# Mutating an antibody Fv against a Eubacteriales HNH domain-containing protein

The target was an HNH domain-containing protein from Eubacteriales, or possibly one domain of it: MTERLLNWLKSLIASGDVHPFYCSSQWVRLSHEVLDMDKHECQICKQRGRYRRADLVHHVNHVKDAPERALDIWYTDADGNRKRNLISVCKDCHETVCHPERMRKCSGGAPLTIERWD

The starting binder was an antibody Fv: VH: EVQLLESGGGLVQPGGSLRLSCAASGFTEPISFDSWVRQAPGKGLEWVSSIISRAGNTYYADSVKGRFTISRDNSKNTLYLQMNSLRAEDTAVYYCARQNFNFGPTGELTIVWGQGTTVTVSS VL: QAVLTQPASLSASPGASASLTCTLRSGISVGEYGIYWYQQKPGSPPQYLLRYMSDSDKQQGSGVPSRFSGSKDASANAGILLISGLQSEDEADYYCMILDGNILVFGGGTKLTVL

Here is the predicted structure of the unmutated complex.
Amino acid sequence: MTERLLNWLKSLIASGDVHPFYCSSQWVRLSHEVLDMDKHECQICKQRGRYRRADLVHHVNHVKDAPERALDIWYTDADGNRKRNLISVCKDCHETVCHPERMRKCSGGAPLTIERWD
Amino acid sequence: EVQLLESGGGLVQPGGSLRLSCAASGFTEPISFDSWVRQAPGKGLEWVSSIISRAGNTYYADSVKGRFTISRDNSKNTLYLQMNSLRAEDTAVYYCARQNFNFGPTGELTIVWGQGTTVTVSS
Amino acid sequence: QAVLTQPASLSASPGASASLTCTLRSGISVGEYGIYWYQQKPGSPPQYLLRYMSDSDKQQGSGVPSRFSGSKDASANAGILLISGLQSEDEADYYCMILDGNILVFGGGTKLTVL
């Protein structure tokens, strides 16, 4: 992530509206890559032994808590283990695992990835 | 690995209250689901309540809705069950359980159970 | 109708196999759920045995002998716990469980007797 993009994201967090980040081309392209990596399967449902189609990409480390990781698919945990920072999820898991969010479309066209904000 | 230890059980009269605690030790995953499960003497396992540790959403079995409240103190890594208006049928061993998600290369769900704490509701 | 149905009891001889069933009610499909299995001996908490979703998506509990295995019978809409080479210490109560959204759903349990 570039320093300019990081500073912009920090300003969005300070203003209380991160929605523009989720409409950015950087995020939209990356979120499609993550969905494809996960074969559009909800990763939370998969570990719980169920198949559900994923429509969203979730930040395991929330953007407002770790903005420098907002475009990182992977991170290293406190024990040195490599973990996913971005996972594909279904809407139900997103609402029940994460903070409830209202979905809105990005301005200027149909969204390719359902947005969330924290 | 996470270890869970329940406490706060005891003998209480019908209509009374108790607060159960479940202390978790070890590394905490960013996403986990915490549950209380009970077992009445000679009976099977019965789900009581769940909380999502990050989002804080709570869920209750119909038999306890309005009487029990699940909560979590993330700073103490501790799960609670506040039990009010206790009835004889609430007599059971109460277990806490944690569903830990692991999104690493070999990721798999683990479910960790505590040893249980006994609640007896009797006049 | 209960979500998960288990026979109340089952008996088998030492050295034989026992096949414990966990049947889902009509309207939900065993193919869509991982089936969790627990063993409980008197006076002890439940002990995790294994989870079975498919042959490519399963988990054996830590220290659980390989003679315990999971499967599914799609025509019966059931999860199956197979215990081969039965030993006297396998005498216990066995519970199946599924995760249904944010809740844990247990079967009524099967008491396995080894005679």

Numbering is sequential along each chain, without an antibody scheme. H: and L: mark the binder's heavy and light chains, and residues without a prefix belong to the target. All structures and outcomes here were computed from models of the interface, and none was measured.

The site included a helix bearing Gln43, Ile44, Gln47 and Arg48, which met the binder's CDR-H3 loop. That loop also reached the strand residues Arg84 and Ile87, while the light chain held Arg48, Gly49 and Arg50. CDR-H1 extended to Val60 and Lys83, and CDR-H2 faced His62, Thr96 and Val97. The starting Fv was the current lead until a mutant outranked it.

## 1. H:P30N

H:Pro30 in CDR-H1 rested against Val60. When it became asparagine, predicted binding went down, and the mutation was dropped. No reliable pose emerged, but a flexible, polar residue was probably a poor substitute for a rigid ring beside valine.

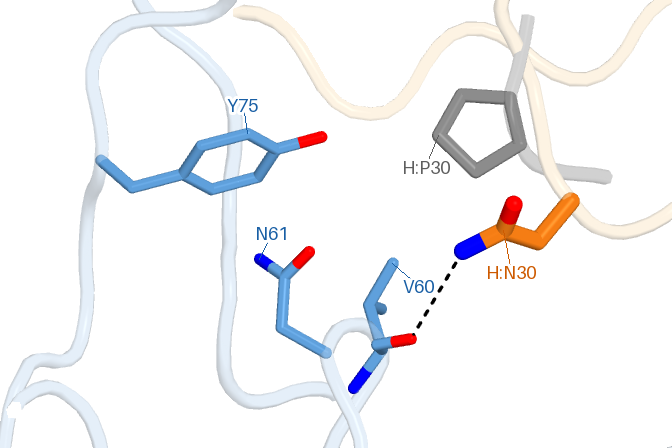
H:P30N near Val60, Asn61 and Tyr75, with the old side chain in gray, the new one in orange and target residues in blue. The close-ups each come from a single predicted structure, whose polar contacts are dashed; the text follows the consensus of the predictions, so the two can differ.

## 2. H:F103D

H:Phe103 in CDR-H3 lay against Gln43, Gln47, Arg84 and Ile87, and shared a backbone hydrogen bond with Arg84. With aspartate there, the complex was predicted to be far less stable, so phenylalanine stayed. The new contacts were uncertain. Burying a small, charged group in place of a large hydrophobic ring likely cost both packing and hydration.

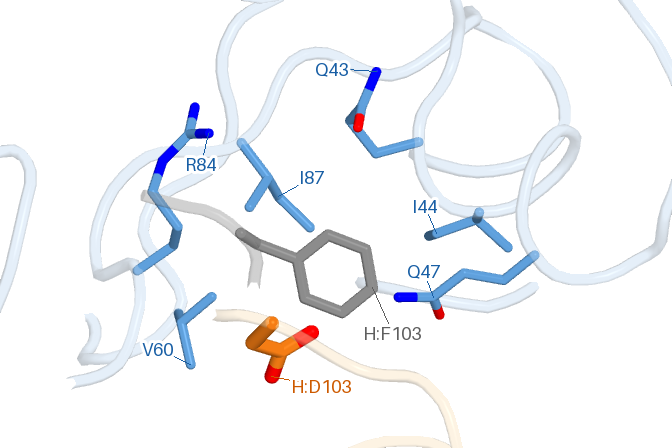
H:F103D with target Gln43, Gln47, Arg84 and Ile87.

## 3. H:N102P

Proline replaced H:Asn102 in CDR-H3, whose backbone hydrogen-bonded to Gln47. In the prediction, this form performed far worse than the current lead and was discarded. Its pose was unresolved, but proline lacks an amide hydrogen and restricts backbone angles, either of which could have disrupted that bond.

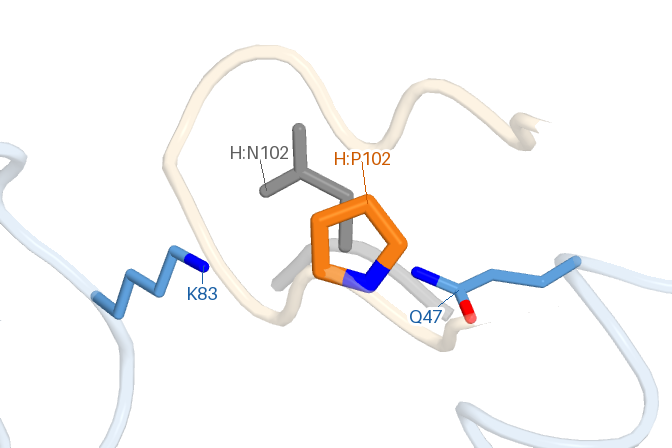
H:N102P with target Gln47 and Lys83.

## 4. H:F103H

Histidine replaced the H:Phe103 ring that sat among Gln43, Gln47, Arg84 and Ile87. Introduced into the current lead, it produced a large loss in predicted binding and was not kept. The mutant could not be placed with confidence. Aromaticity alone was apparently insufficient, since histidine is smaller and more polar than phenylalanine.

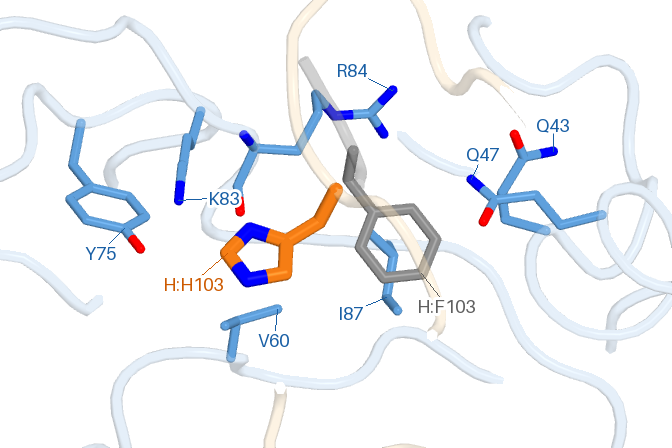
H:F103H with target Gln43, Gln47, Arg84 and Ile87.

## 5. H:E108P

H:Glu108 in CDR-H3 only grazed Gln47. Compared with the current lead, the binder carrying proline there showed a loss of predicted affinity and was set aside. No dependable geometry was obtained. With so little direct contact to lose, the cost may have come from constraining the loop's backbone.

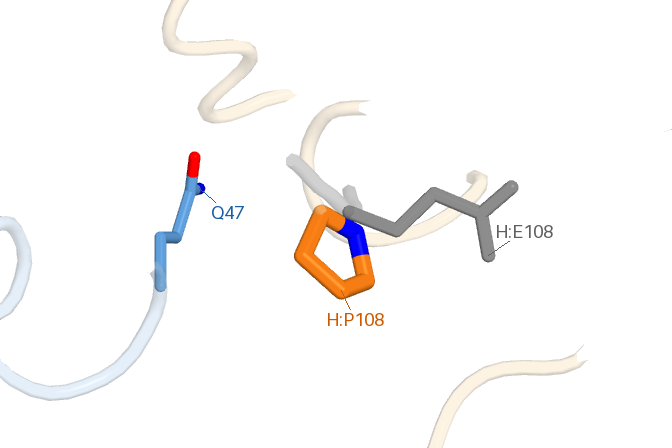
H:E108P with target Gln47.

## 6. H:L109I

H:Leu109 in CDR-H3 leaned on Gln47. With isoleucine, predicted binding stayed about the same, and leucine was retained. H:Ile109 still met Gln47. Elsewhere, H:Gln99 gained a hydrogen bond to the Gln47 backbone, while H:Phe33 lost its contact with Val97. The two isomers seemingly did much the same job.

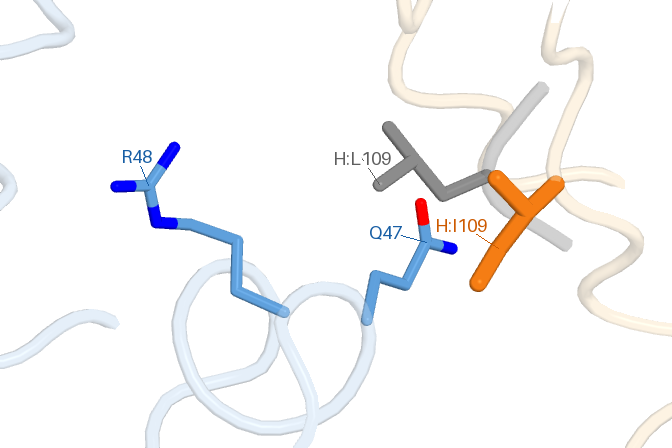
H:L109I with target Gln47 and Arg48.

## 7. H:E108T

Threonine replaced H:Glu108, which had only marginal contact with Gln47. The complex was predicted to be far more stable, and this mutant became the current lead.

H:Thr108 also scarcely reached Gln47, but the backbone of neighbouring H:Leu109 gained a hydrogen bond to it. The short, branched side chain may have favored a loop shape that neither glutamate nor proline supported. A residue can matter through how it positions its neighbours.

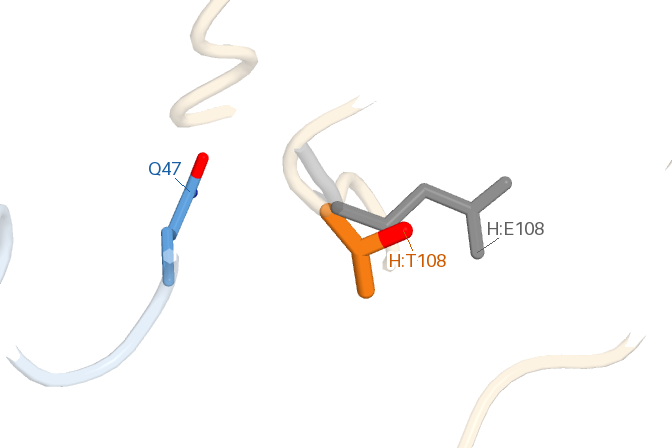
H:E108T with target Gln47.

## 8. H:G107R

H:Gly107 in CDR-H3 just brushed Gln47. The arginine form was predicted to perform far worse than the current lead, and glycine remained.

H:Arg107 formed a salt bridge with Asp38 and a hydrogen bond to Gln43, but it came close to the positive Arg84, and H:Pro105 lost its packing on Trp74. Repulsion may have contributed, though the loop probably also needed glycine's small size or backbone freedom.

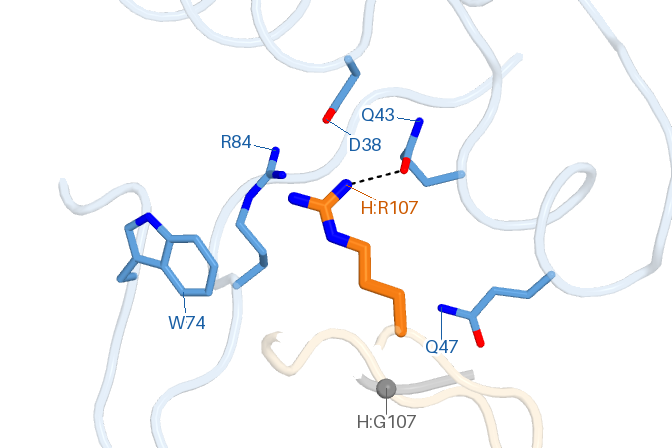
H:G107R with target Asp38, Gln43, Gln47, Trp74 and Arg84.

## 9. H:A55I

H:Ala55 in CDR-H2 lightly touched Glu95, Thr96, His99 and Pro100. Introduced into the current lead, isoleucine produced a loss in modelled binding and was dropped. H:Ile55 did pack against Thr96 and Val97, so the contacts alone did not explain the loss. Its bulk may have kept the loop from settling comfortably.

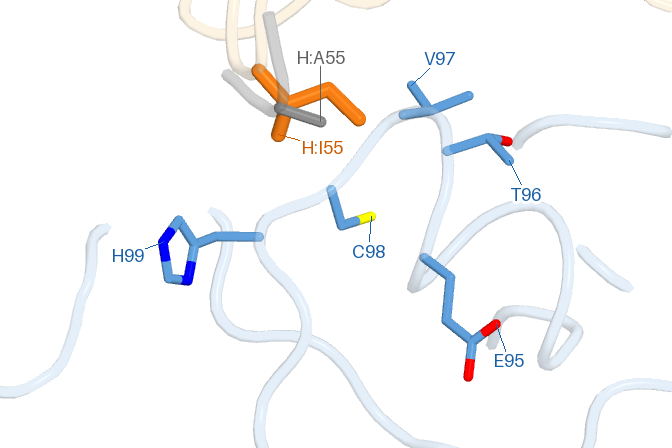
H:A55I with target Glu95, Thr96, Val97 and His99.

## 10. H:R54E

H:Arg54 in CDR-H2 lay against His62 and hydrogen-bonded to it. Compared with the current lead, the binder carrying glutamate showed a gain in predicted affinity, and H:R54E was carried forward with H:E108T.

H:Glu54 kept both interactions with His62, and its backbone and that of H:Ala55 now hydrogen-bonded to the Val97 backbone. H:Phe27 picked up packing on Asp77 and H:Ile31 on Ile44, while L:Met53 left Gly49. The shorter side chain plausibly let CDR-H2 sit closer to the target.

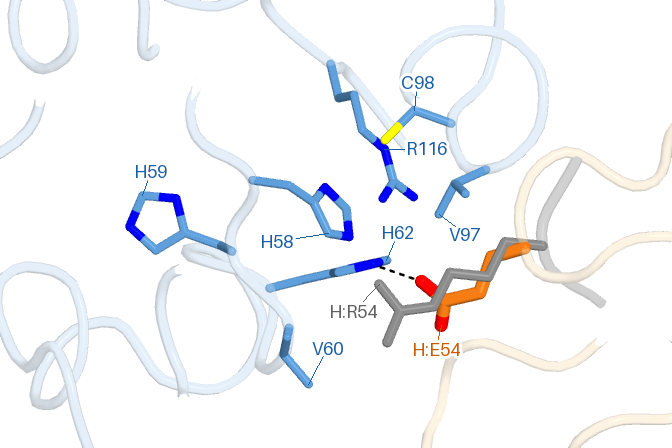
H:R54E with target His58, His62, Val97 and Arg116.

## 11. H:G107T

Threonine took the place of H:Gly107, at the fringe of Gln47. Predicted binding went down sharply, and the current lead stood. H:Thr107 packed against Gln47, but the contacts of H:Phe27 with Asp77 and H:Ile31 with Ile44 disappeared. Since a neutral residue fared badly too, losing glycine itself was a likelier shared cause than charge.

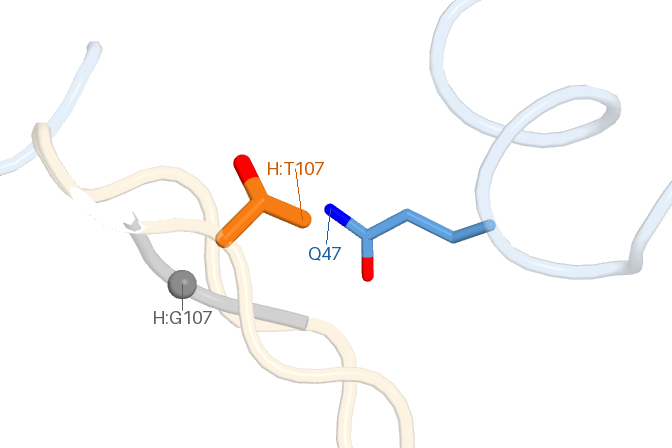
H:G107T with target Gln47.

## 12. H:F103L

H:Phe103 still contacted Gln43, Gln47, Arg84 and Ile87. Once the binder acquired leucine there, the complex was expected to be less stable, so the mutation was not kept.

H:Leu103 preserved the backbone bond with Arg84 but packed on Val60 and Lys83 instead. H:Phe101 shifted from Arg48 to Gln43 and Ile87, H:Glu54 gained a hydrogen bond to His58, and H:Phe27 and H:Ile31 lost their packing. Leucine's hydrophobicity may explain why it cost less than aspartate or histidine, although those were tried in an earlier lead.

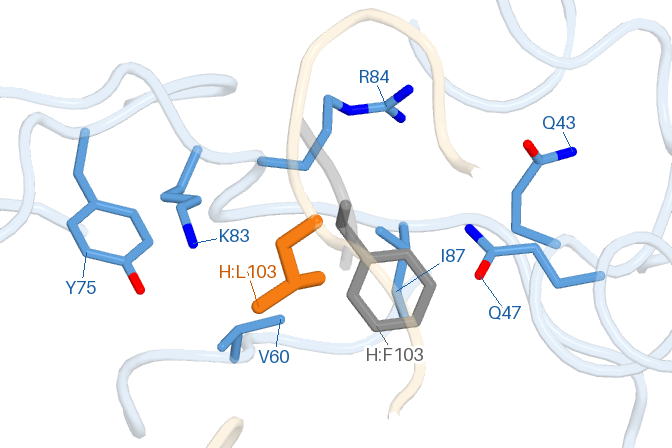
H:F103L with target Gln43, Val60, Lys83, Arg84 and Ile87.

## 13. H:A55S

By now H:Ala55 packed against Val97 and shared a backbone hydrogen bond with it. The serine form was predicted to perform better than the current lead and replaced it.

H:Ser55 hydrogen-bonded to the Thr96 backbone, while H:Thr28 gained a hydrogen bond to Asp77 and packing on Asp77 and Asp79. The H:Phe27 and H:Ile31 contacts were lost, as was the backbone bond from H:Glu54 to Val97. Serine probably suited the position by offering a polar group without isoleucine's bulk, though the shift in CDR-H1 may also have helped.

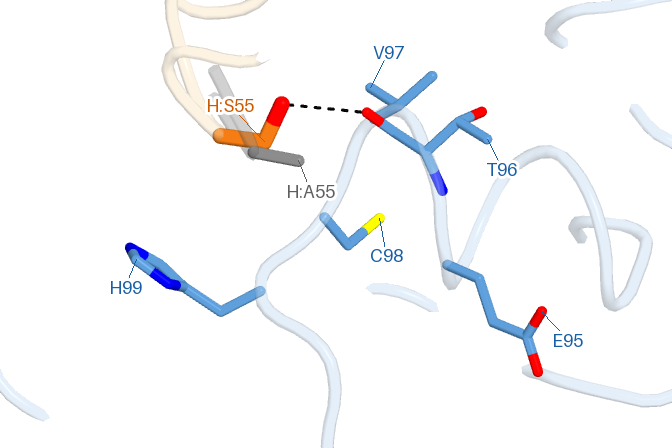
H:A55S with target Glu95, Thr96, Val97 and His99.

## 14. H:P30S

Serine replaced H:Pro30, still seated on Val60. In the current lead, this produced a loss in computed binding, and proline stayed. H:Ser30 hardly reached Val60, and H:Thr28 let go of Asp77 and Asp79, although H:Glu54 gained packing on Cys98 and H:Ser55 on Val97. As with asparagine, the loop likely missed proline's rigidity and nonpolar surface.

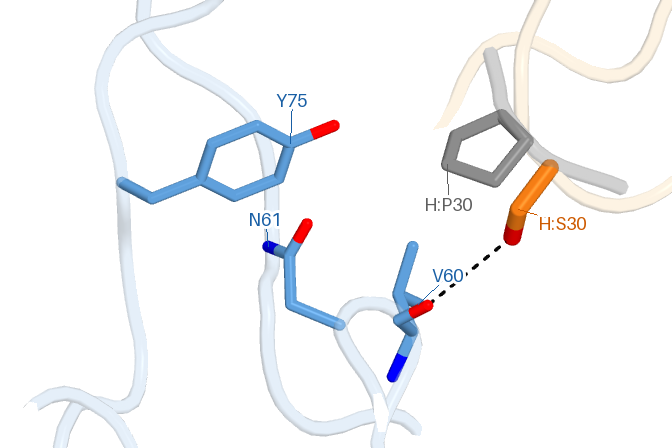
H:P30S with target Val60, Asn61 and Tyr75.

## 15. H:P105V

H:Pro105 in CDR-H3 rested on Trp74. Compared with the current lead, the binder carrying valine showed a large loss of predicted affinity and was discarded.

H:Val105 still met Trp74. Again H:Thr28 lost Asp77 and Asp79, while H:Glu54 gained Cys98 and H:Ser55 gained Val97. These shifts did not explain the size of the loss, which may have reflected proline's role in shaping CDR-H3.

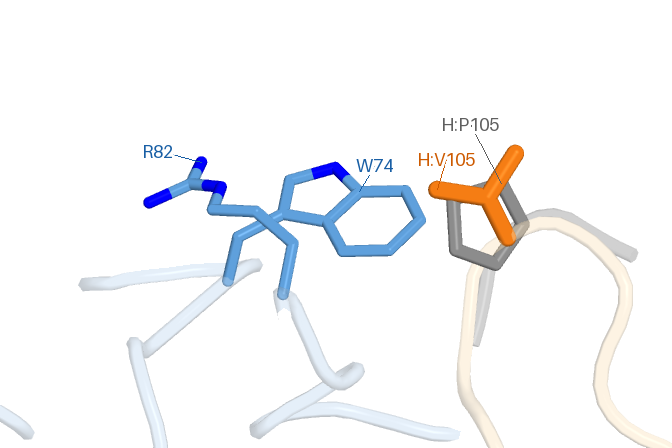
H:P105V with target Trp74 and Arg82.

## The resulting design

The best design overall carried H:R54E, H:A55S and H:E108T, and its predicted binding ranked far above that of the starting Fv.

Its sequence was: VH: EVQLLESGGGLVQPGGSLRLSCAASGFTEPISFDSWVRQAPGKGLEWVSSIISESGNTYYADSVKGRFTISRDNSKNTLYLQMNSLRAEDTAVYYCARQNFNFGPTGTLTIVWGQGTTVTVSS VL: QAVLTQPASLSASPGASASLTCTLRSGISVGEYGIYWYQQKPGSPPQYLLRYMSDSDKQQGSGVPSRFSGSKDASANAGILLISGLQSEDEADYYCMILDGNILVFGGGTKLTVL

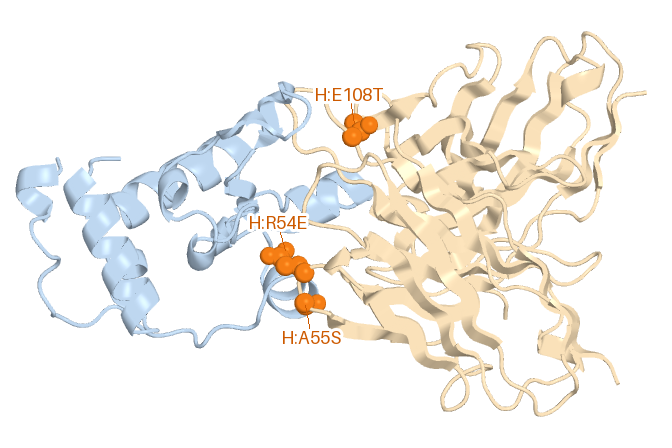
The whole final complex, with the target in pale blue, the binder in pale orange and the side chains changed from the start as orange spheres.

## What this target wants from a binder

The predictions favored an interface built around Gln47 and Arg48. H:Phe101, H:Phe103 and H:Leu109 supplied packing, and the backbones of H:Asn102 and H:Leu109 bonded to Gln47. H:Gln99 and the light chain held Arg48, and H:Glu29 paired with Lys83, though none of these was varied.

In CDR-H3, the models preferred a large hydrophobic ring at H:103, proline at H:105, glycine at H:107 and threonine at H:108, and accepted leucine or isoleucine at H:109. Elsewhere they favored proline at H:30 against Val60, glutamate at H:54 beside His58 and His62, and a small hydrogen-bonding side chain at H:55.

They disfavored smaller or polar residues at H:103, proline at H:102 or H:108, bulk at H:55, and the tested replacements for H:Pro30, H:Pro105 and H:Gly107. Added contacts did not guarantee better predicted binding, probably because the shape of the loops mattered as well.